Designing an antibody Fv against mouse cystatin-11

The target, mouse cystatin-11: KTFIRIEEVSALESSVKETLEYVTDEYNKKSEDLYNFRILRILKIMKQVTGHLEYHITVEMQRTTCLKTETSLCDIQKGELHKKIQCYFSVYAIPWVEVFKILKKNCTDIS

The starting Fv, its residues marked HC (heavy) or LC (light) and numbered sequentially along each chain: VH: QITLKESGPTLVKPTQTLTLTCTFSGFSLSRRGMHMSWIRQPPGKALEWLALIFSDGGQYNNPSLKSRLTVTKDTSKNQVVLTMTNMDPVDTATYYCARFAYQDKMYYWGQGTLVTVSS VL: DIQMTQSPSSLSTSVGDRVTITCRASQGVENMLAWYQQKPGKAPKLLIYEATSLQSGVASRFSGSGSGTDFTFTISSLQPEDVATYFCQQLLDYFQTFGQGTKLEIK

A model of the two together, with the target as the first chain:
Amino acid sequence: KTFIRIEEVSALESSVKETLEYVTDEYNKKSEDLYNFRILRILKIMKQVTGHLEYHITVEMQRTTCLKTETSLCDIQKGELHKKIQCYFSVYAIPWVEVFKILKKNCTDIS
Amino acid sequence: QITLKESGPTLVKPTQTLTLTCTFSGFSLSRRGMHMSWIRQPPGKALEWLALIFSDGGQYNNPSLKSRLTVTKDTSKNQVVLTMTNMDPVDTATYYCARFAYQDKMYYWGQGTLVTVSS
Amino acid sequence: DIQMTQSPSSLSTSVGDRVTITCRASQGVENMLAWYQQKPGKAPKLLIYEATSLQSGVASRFSGSGSGTDFTFTISSLQPEDVATYFCQQLLDYFQTFGQGTKLEIK
Repeated sequence: KTFIRIEEVSALESSVKETLEYVTDEYNKKSEDLYNFRILRILKIMKQVTGHLEYHITVEMQRTTCLKTETSLCDIQKGELHKKIQCYFSVYAIPWVEVFKILKKNCTDIS
Repeated sequence: QITLKESGPTLVKPTQTLTLTCTFSGFSLSRRGMHMSWIRQPPGKALEWLALIFSDGGQYNNPSLKSRLTVTKDTSKNQVVLTMTNMDPVDTATYYCARFAYQDKMYYWGQGTLVTVSS
Repeated sequence: DIQMTQSPSSLSTSVGDRVTITCRASQGVENMLAWYQQKPGKAPKLLIYEATSLQSGVASRFSGSGSGTDFTFTISSLQPEDVATYFCQQLLDYFQTFGQGTKLEIK
């Protein structure tokens, strides 16, 4: 078996940025919540290279003031509507042909 | 309707710098996940991938040419620009811009522009 | 980088014949392989994407099969308008690479 290369990477790398936006959009698209969530803190990003690129992403997301149909810059909900989640995503990524696929997703409420 | 068109000089002397512009319409390179690629084909030979640039300005370059290549973008003009330094007769080729977005089933090539490098 | 070895380099056959062209990748590319048709002086035209999927507007006589390292492109019944050069492209790696092409002629 060939070695699998796994390394921690920065959110500033272009392919990582694209992947973070993808998981945010997919989470919001499939969520039954009335409001969009936004990543506010990145806990860990691991880049796994085998024959293809996979990202393992752990983030904190919070509910925003934007309804799911809104595309505006969104503030974070306060008070009774506040909600914070911690999500793990495993993502198959081929950014240079605009292909992304969530392989695994686990989110837990940490409000 | 999506279109891509390459423009720039068709004749370049050895050692000069080539600058080619790809002008596109029907999509915006300011949108997340968007990219544009440059590919060339020497007469009668295989296609060779050169470089790409993402909407956020990040880029990848062909390793064998990376010291000679620069790709920039101007999203307000819907343009991507390839700059290639120290041109040599072996760089004579048809240059294409292209976009490959296979989840959207969009594979687009420009018509190509032949660049001849000779004295 | 991932080398694409295409075979044959040229092929001369008759209208109505079945045509088979192969590409082999030096390492696995999963299903991230496309097949193109290119006529002289023209940009490549996409025929097959994801190794097996027919692009919209492309005739059903064209097909692709395979995954991983070994890929096959087939024209079930050659037509006069199919005279062209055909080649594959792998897109799994950022450094995309192409087969050298197969020049298809009618004898």

All structures and binding effects here are computed predictions; none was measured in a laboratory.

1. HC Arg32 forms salt bridges with target Glu21 and Asp25, and the LC Asp93 backbone hydrogen-bonds to target Trp96. What do HC R32H and LC D93M do to affinity? They lower it, by prediction. HC His32 hydrogen-bonds to Glu21 but makes neither salt bridge, while LC Met93 keeps the backbone bond. The lost positive charge is a plausible cause, though the edits are not tested separately.

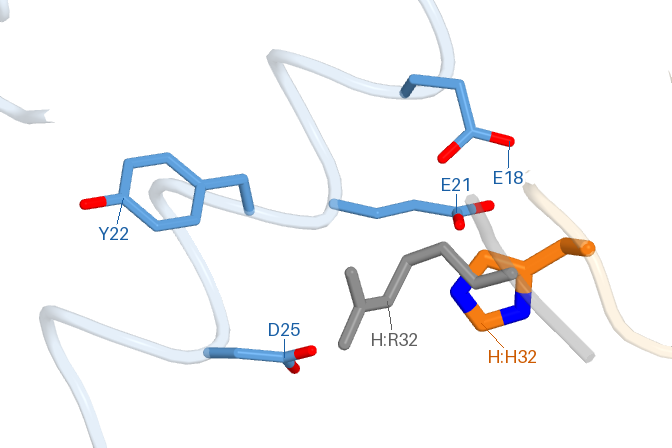
HC R32H near target Glu21 and Asp25, with the old side chain gray, the new one orange and target residues blue. These views use one predicted model apiece and draw its polar contacts as dashes; some don't hold up in repeat predictions, and the text doesn't count them.

2. HC Phe54 rests against target Ser14 and Pro95. What does HC F54Y do to the strength of the complex? It weakens the modelled complex. The tyrosine keeps Ser14 but leaves Pro95, and HC His35 loses its hold on target Trp96. The added hydroxyl may shift the local fit in this parent.

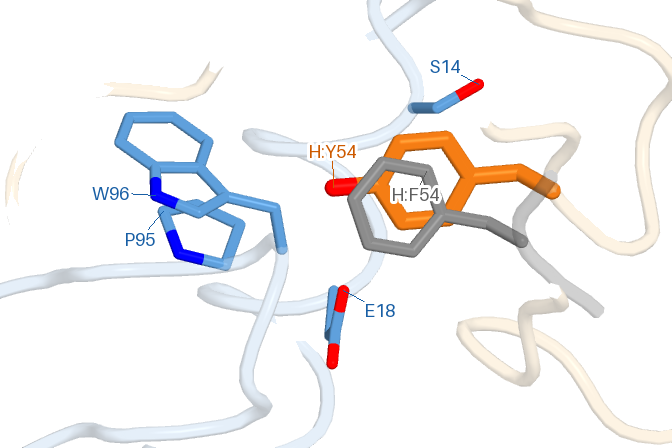
HC F54Y near target Ser14, Pro95 and Trp96.

3. Consider HC M34K, at a methionine that only grazes target Glu98. Does it raise, lower or preserve binding? It preserves predicted binding. The lysine forms a salt bridge with Glu98, but packing lost elsewhere, on target Ser14, Trp96 and Val99, may offset it.

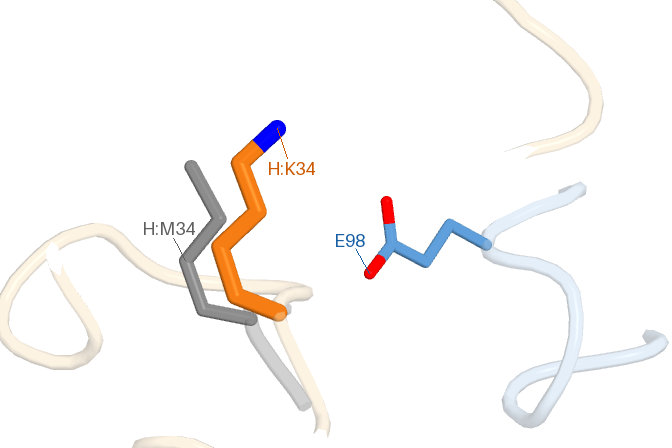
HC M34K beside target Glu98.

4. HC Ala101 brushes target Val97 and Glu98, and LC Leu92 lies against target Ile94. Is binding better after HC A101Y and LC L92W, or not? It is predicted to be far worse. No reliable bound structure emerges, so contacts cannot explain why. Either larger ring might crowd the interface.

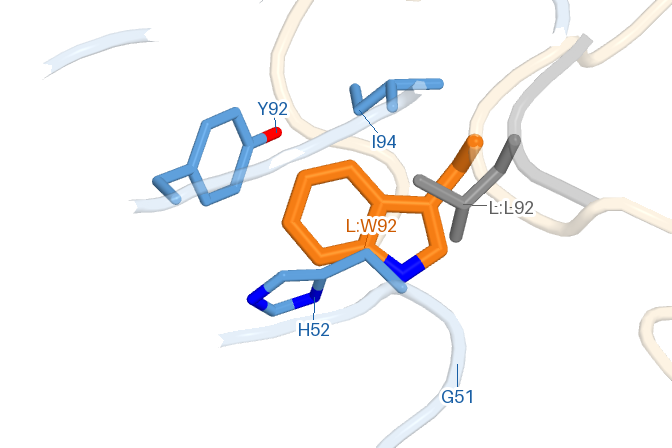
LC L92W near target His52, Tyr92 and Ile94.

5. HC Phe54 touches target Ser14 and Pro95, and LC Asp93 bonds to target Trp96 through its backbone. Is HC F54W with LC D93N a gain, a loss or neutral? Neutral, as computed. The tryptophan also reaches target Ser15 and Glu18, and LC Asn93 keeps the backbone bond. HC His35 loses its bond to Trp96, perhaps cancelling the extra packing.

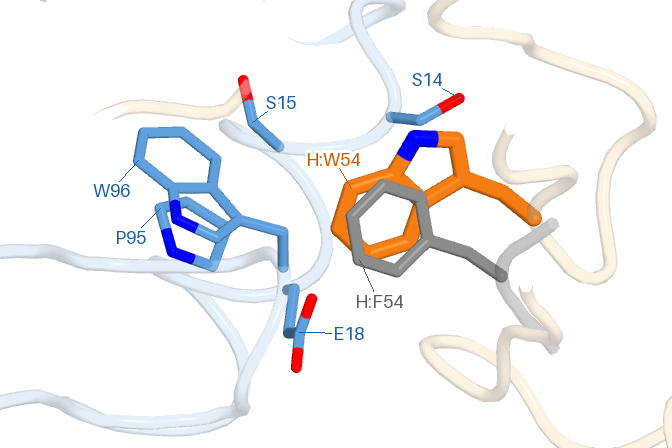
HC F54W near target Ser14, Ser15, Glu18 and Pro95.

6. HC Leu52 and LC Tyr94 both press against target Trp96. What do HC L52V and LC Y94I do to affinity? They lower predicted affinity. The isoleucine still meets Trp96, but the shorter valine has no steady partner. Thinner hydrophobic cover around that ring may explain the pair's loss.

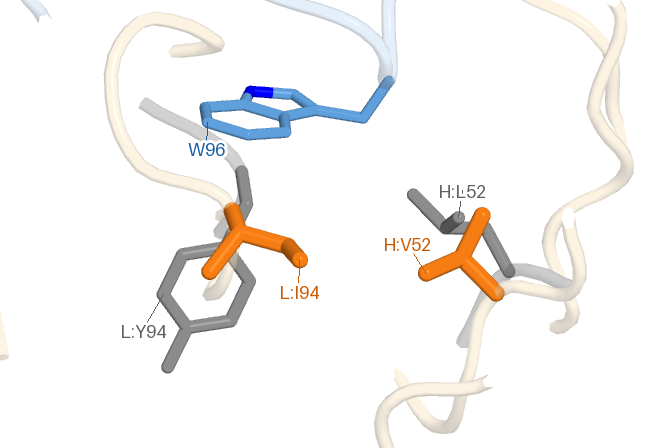
HC L52V and LC Y94I around target Trp96.

7. HC Phe54 contacts target Ser14 and Pro95, while HC Ala101 scarcely reaches target Val97 and Glu98. What do HC F54Y and HC A101I do to the strength of the complex? Nothing notable is predicted. This time the tyrosine keeps both contacts and adds target Trp96, and the isoleucine leans on Glu98. The second edit may compensate for the cost seen in round 2.

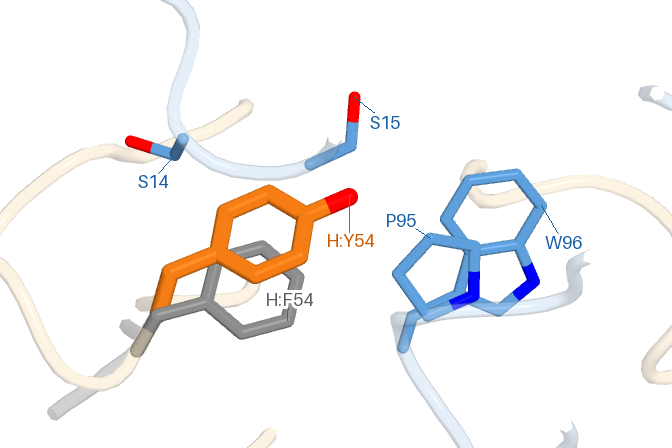
HC F54Y near target Ser14, Ser15, Pro95 and Trp96.

8. Consider HC F100M, at a phenylalanine in faint contact with target Trp96, Val97 and Glu98. Does it raise, lower or preserve binding? It preserves it in the model. Methionine likewise skims Trp96 and Val97, suggesting that the ring contributes little in this parent.

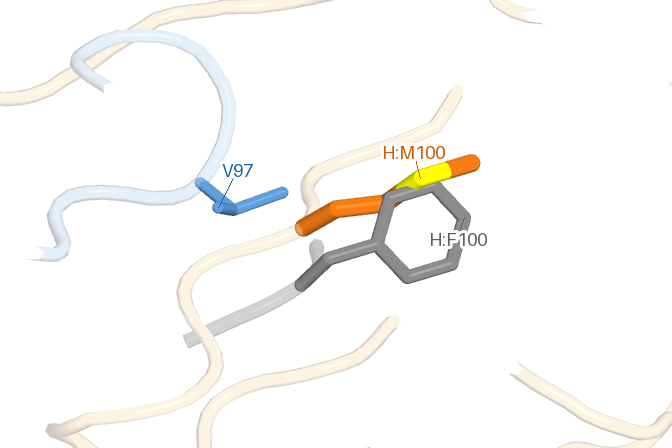
HC F100M beside target Val97.

9. HC Gln103 sits against target Val99, and LC Glu30 hydrogen-bonds to target His52 and Tyr92. Is binding better after HC Q103F and LC E30S, or not? No, computed binding is far worse, and the Fv cannot be placed with confidence. Serine may be too short for those bonds, or phenylalanine too bulky, but the cause is unresolved.

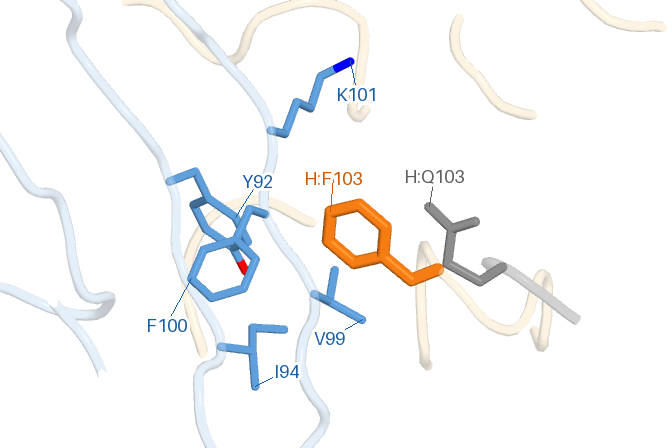
HC Q103F near target Val99 and Phe100, with the old binder laid onto the new pose.

10. HC His35 packs against target Trp96, Val97 and Glu98, bonding to Glu98 and the Trp96 backbone, while HC Tyr60 grazes target Ser15 and Trp96. Is HC H35S with HC Y60E a gain, a loss or neutral? A predicted gain, and this variant replaces the starting Fv as the parent. HC Ser35 still bonds to Trp96 and Glu98, HC Glu60 makes no lasting contact, and LC Met32 gains target Val97. Less bulk may let the target settle better, though neither edit can be credited alone.

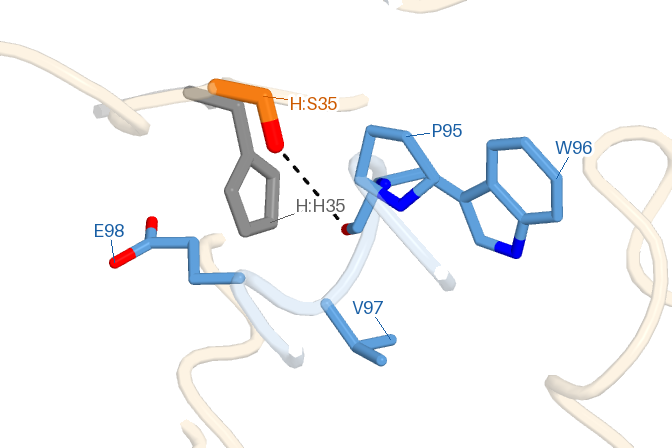
HC H35S near target Trp96, Val97 and Glu98.

11. LC Leu92 meets target Ile94, and LC Tyr94 meets target Trp96. What do LC L92Y and LC Y94V do to affinity? They are expected to lower it sharply. There is no trustworthy structure to inspect. As in round 4, an aromatic replaces LC Leu92, hinting at limited room, but both rounds include a second edit.

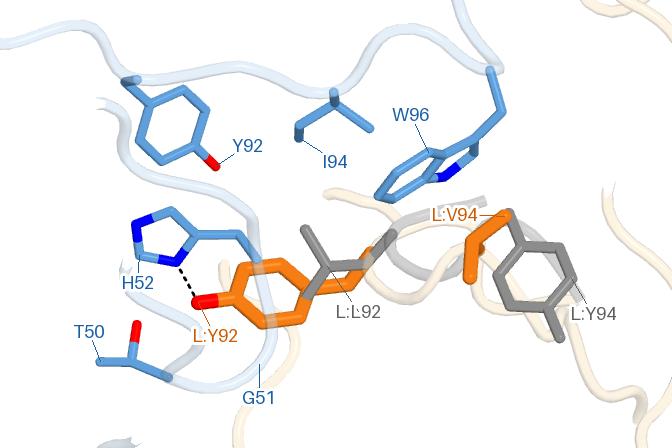
LC L92Y and LC Y94V near target His52, Ile94 and Trp96.

12. HC Ala101 lightly touches target Val97 and Glu98. What does HC A101R do to the strength of the complex? Nothing notable, by prediction. The arginine lies along Glu98 and forms a salt bridge. The cost of stripping water from the charges may consume the benefit.

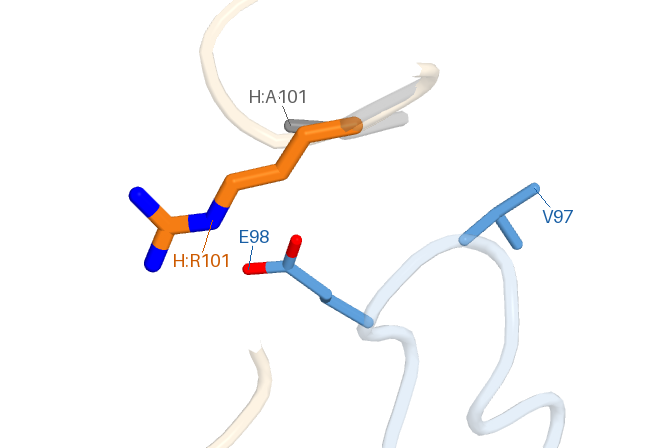
HC A101R beside target Val97 and Glu98.

13. Consider HC Y102L, at a tyrosine that contacts target Val97 and Val99 and bonds backbone to backbone with Val97. Does it raise, lower or preserve binding? It raises predicted binding and joins the parent. Leucine keeps both the bond and the packing with Val97, while HC Gly33 and HC Ser55 gain hydrogen bonds to target Glu18. A smaller aliphatic side chain probably suits this valine patch.

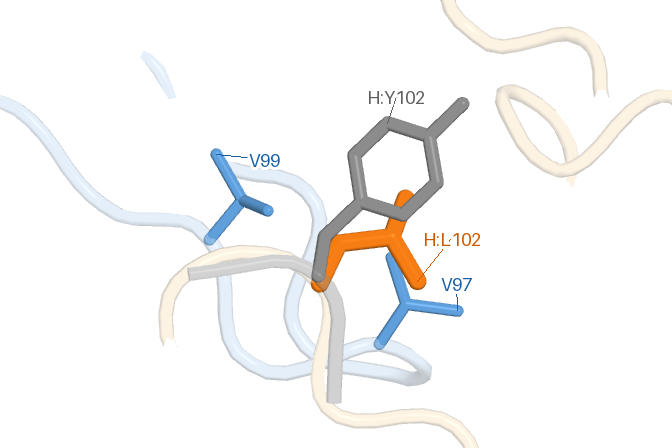
HC Y102L beside target Val97 and Val99.

14. LC Tyr94 rests on target Trp96. Is binding better after LC Y94I, or not? Not better; it is about unchanged in the model. Isoleucine keeps the contact, so hydrophobic packing seems sufficient without a ring. This points toward HC L52V as the trouble in round 6, although the parent differs.

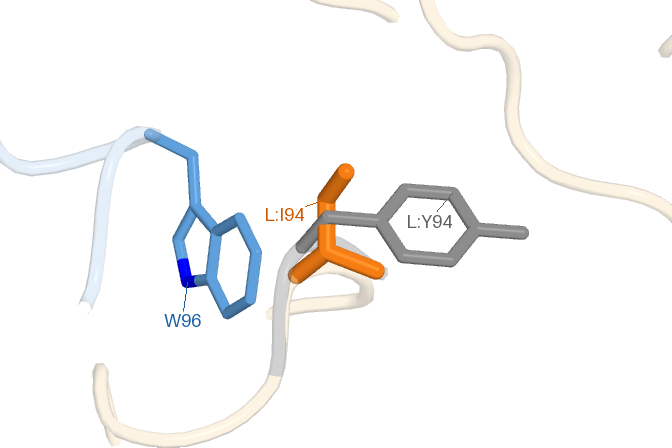
LC Y94I beside target Trp96.

15. The HC Gly33 backbone hydrogen-bonds to target Glu18. Is HC G33K a gain, a loss or neutral? A slight predicted gain, which is carried forward. The bond disappears, and lysine only brushes target Glu18, Glu21, Tyr22, Glu98 and Phe100. No firm contact explains the result, though attraction to the three glutamates may help.

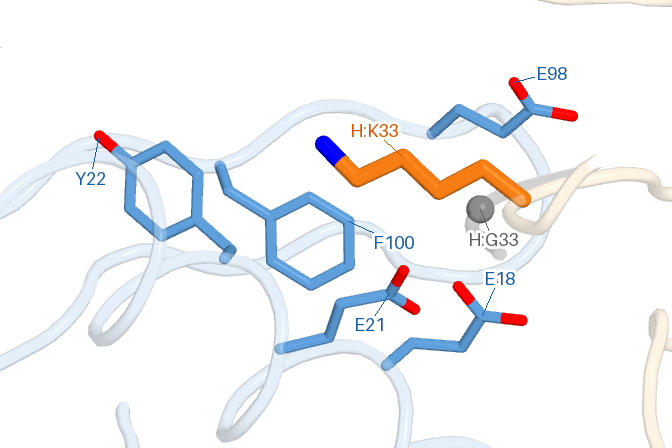
HC G33K among target Glu18, Glu21, Tyr22, Glu98 and Phe100.

16. HC Phe54 now touches target Ser14, Pro95 and Trp96. What does HC F54W do to the strength of the complex? Nothing notable, as computed. Tryptophan adds target Ser15 and Glu18, but HC Ser35 loses its bond to Trp96. The trade resembles round 5 and again appears to even out.

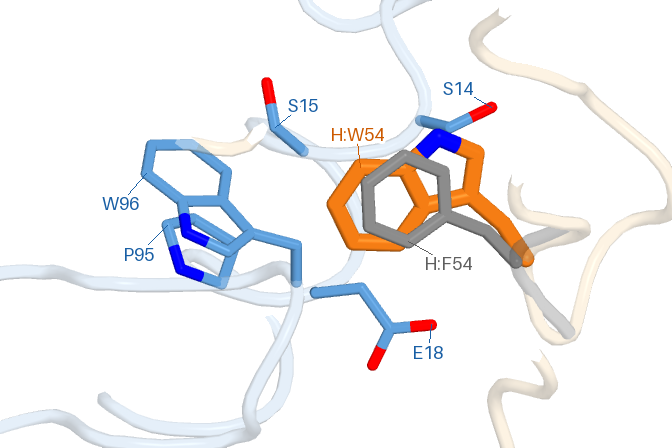
HC F54W near target Ser14, Glu18, Pro95 and Trp96.

17. Consider LC D93S, at an aspartate whose backbone bonds to target Trp96. Does it raise, lower or preserve binding? It preserves modelled binding. The bond survives, as with methionine and asparagine, probably because it needs no particular side chain.

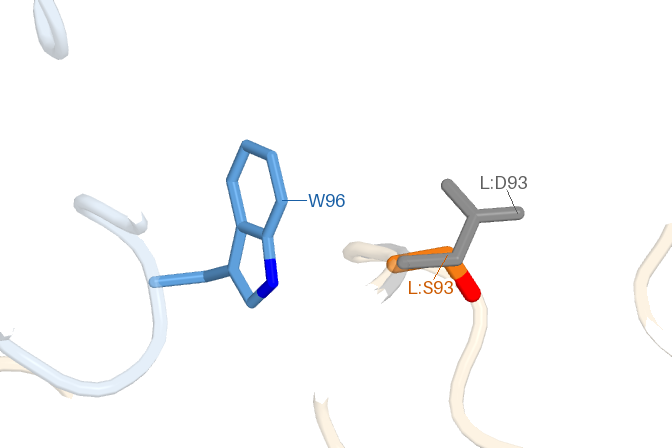
LC D93S beside target Trp96.

18. HC Phe100 now packs against target Val97, and LC Asp93 retains its backbone bond to target Trp96. Is binding better after HC F100M and LC D93S, or not? No, it is predicted to be worse. LC Ser93 keeps its bond, but methionine only skims Trp96 and Val97, and HC Ser35 and LC Leu92 lose their bonds to Trp96. Since LC D93S alone is neutral, the ring seems to matter more here than in round 8.

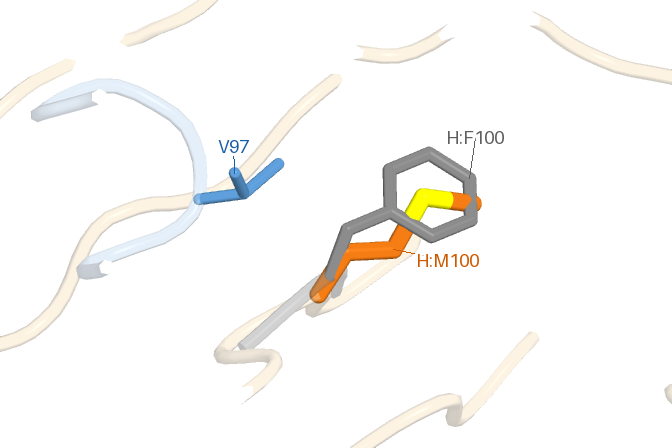
HC F100M near target Val97.

The best design is that of round 15, carrying HC G33K, HC H35S, HC Y60E and HC Y102L: VH: QITLKESGPTLVKPTQTLTLTCTFSGFSLSRRKMSMSWIRQPPGKALEWLALIFSDGGQENNPSLKSRLTVTKDTSKNQVVLTMTNMDPVDTATYYCARFALQDKMYYWGQGTLVTVSS VL: DIQMTQSPSSLSTSVGDRVTITCRASQGVENMLAWYQQKPGKAPKLLIYEATSLQSGVASRFSGSGSGTDFTFTISSLQPEDVATYFCQQLLDYFQTFGQGTKLEIK

It is predicted to bind far better than the starting Fv, with moderate confidence in the modelled interface.

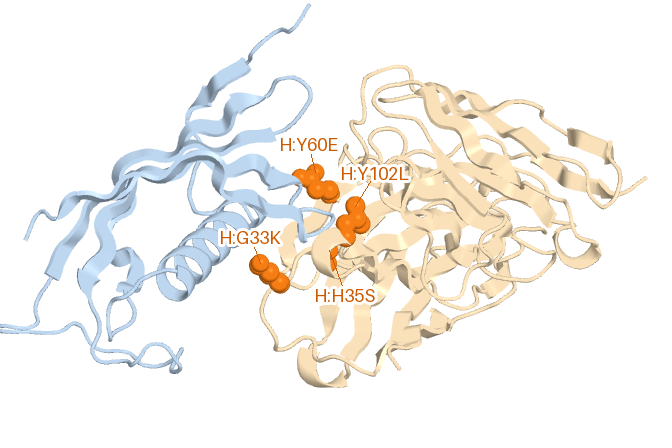
The final complex, with the target pale blue, the binder pale orange and side chains that differ from the start as orange spheres.

What does this target want from a binder? The predictions favor hydrophobic cover over target Ile94 to Val99. HC Leu52, HC Phe54 and LC Tyr94 surround Trp96, with isoleucine tolerated at LC 94. HC Phe100, HC Leu102 and LC Leu91 cover Val97, while LC Met32 and LC Leu92 meet target Ile94. Backbone hydrogen bonds from HC 102, LC 92 and LC 93 secure this stretch. Leucine is preferred to tyrosine at HC 102, and a small polar serine at HC 35 is favored together with glutamate at HC 60.

Around that core, the favored design keeps positive charge facing the target's acids: HC Arg32 at Glu21 and Asp25, HC Arg99 at Glu98, and HC Lys33 for a slight extra benefit. LC Glu30 supplies hydrogen bonds to target His52 and Tyr92. Further salt bridges to Glu98, or a larger ring at HC 54, bring no predicted gain.

The predictions argue against tyrosine alone at HC 54. On the less certain evidence of paired edits, they also discourage aromatics at LC 92, HC 101 or HC 103, shortening HC Leu52 or LC Glu30, and replacing HC Arg32 or a well-packed HC Phe100.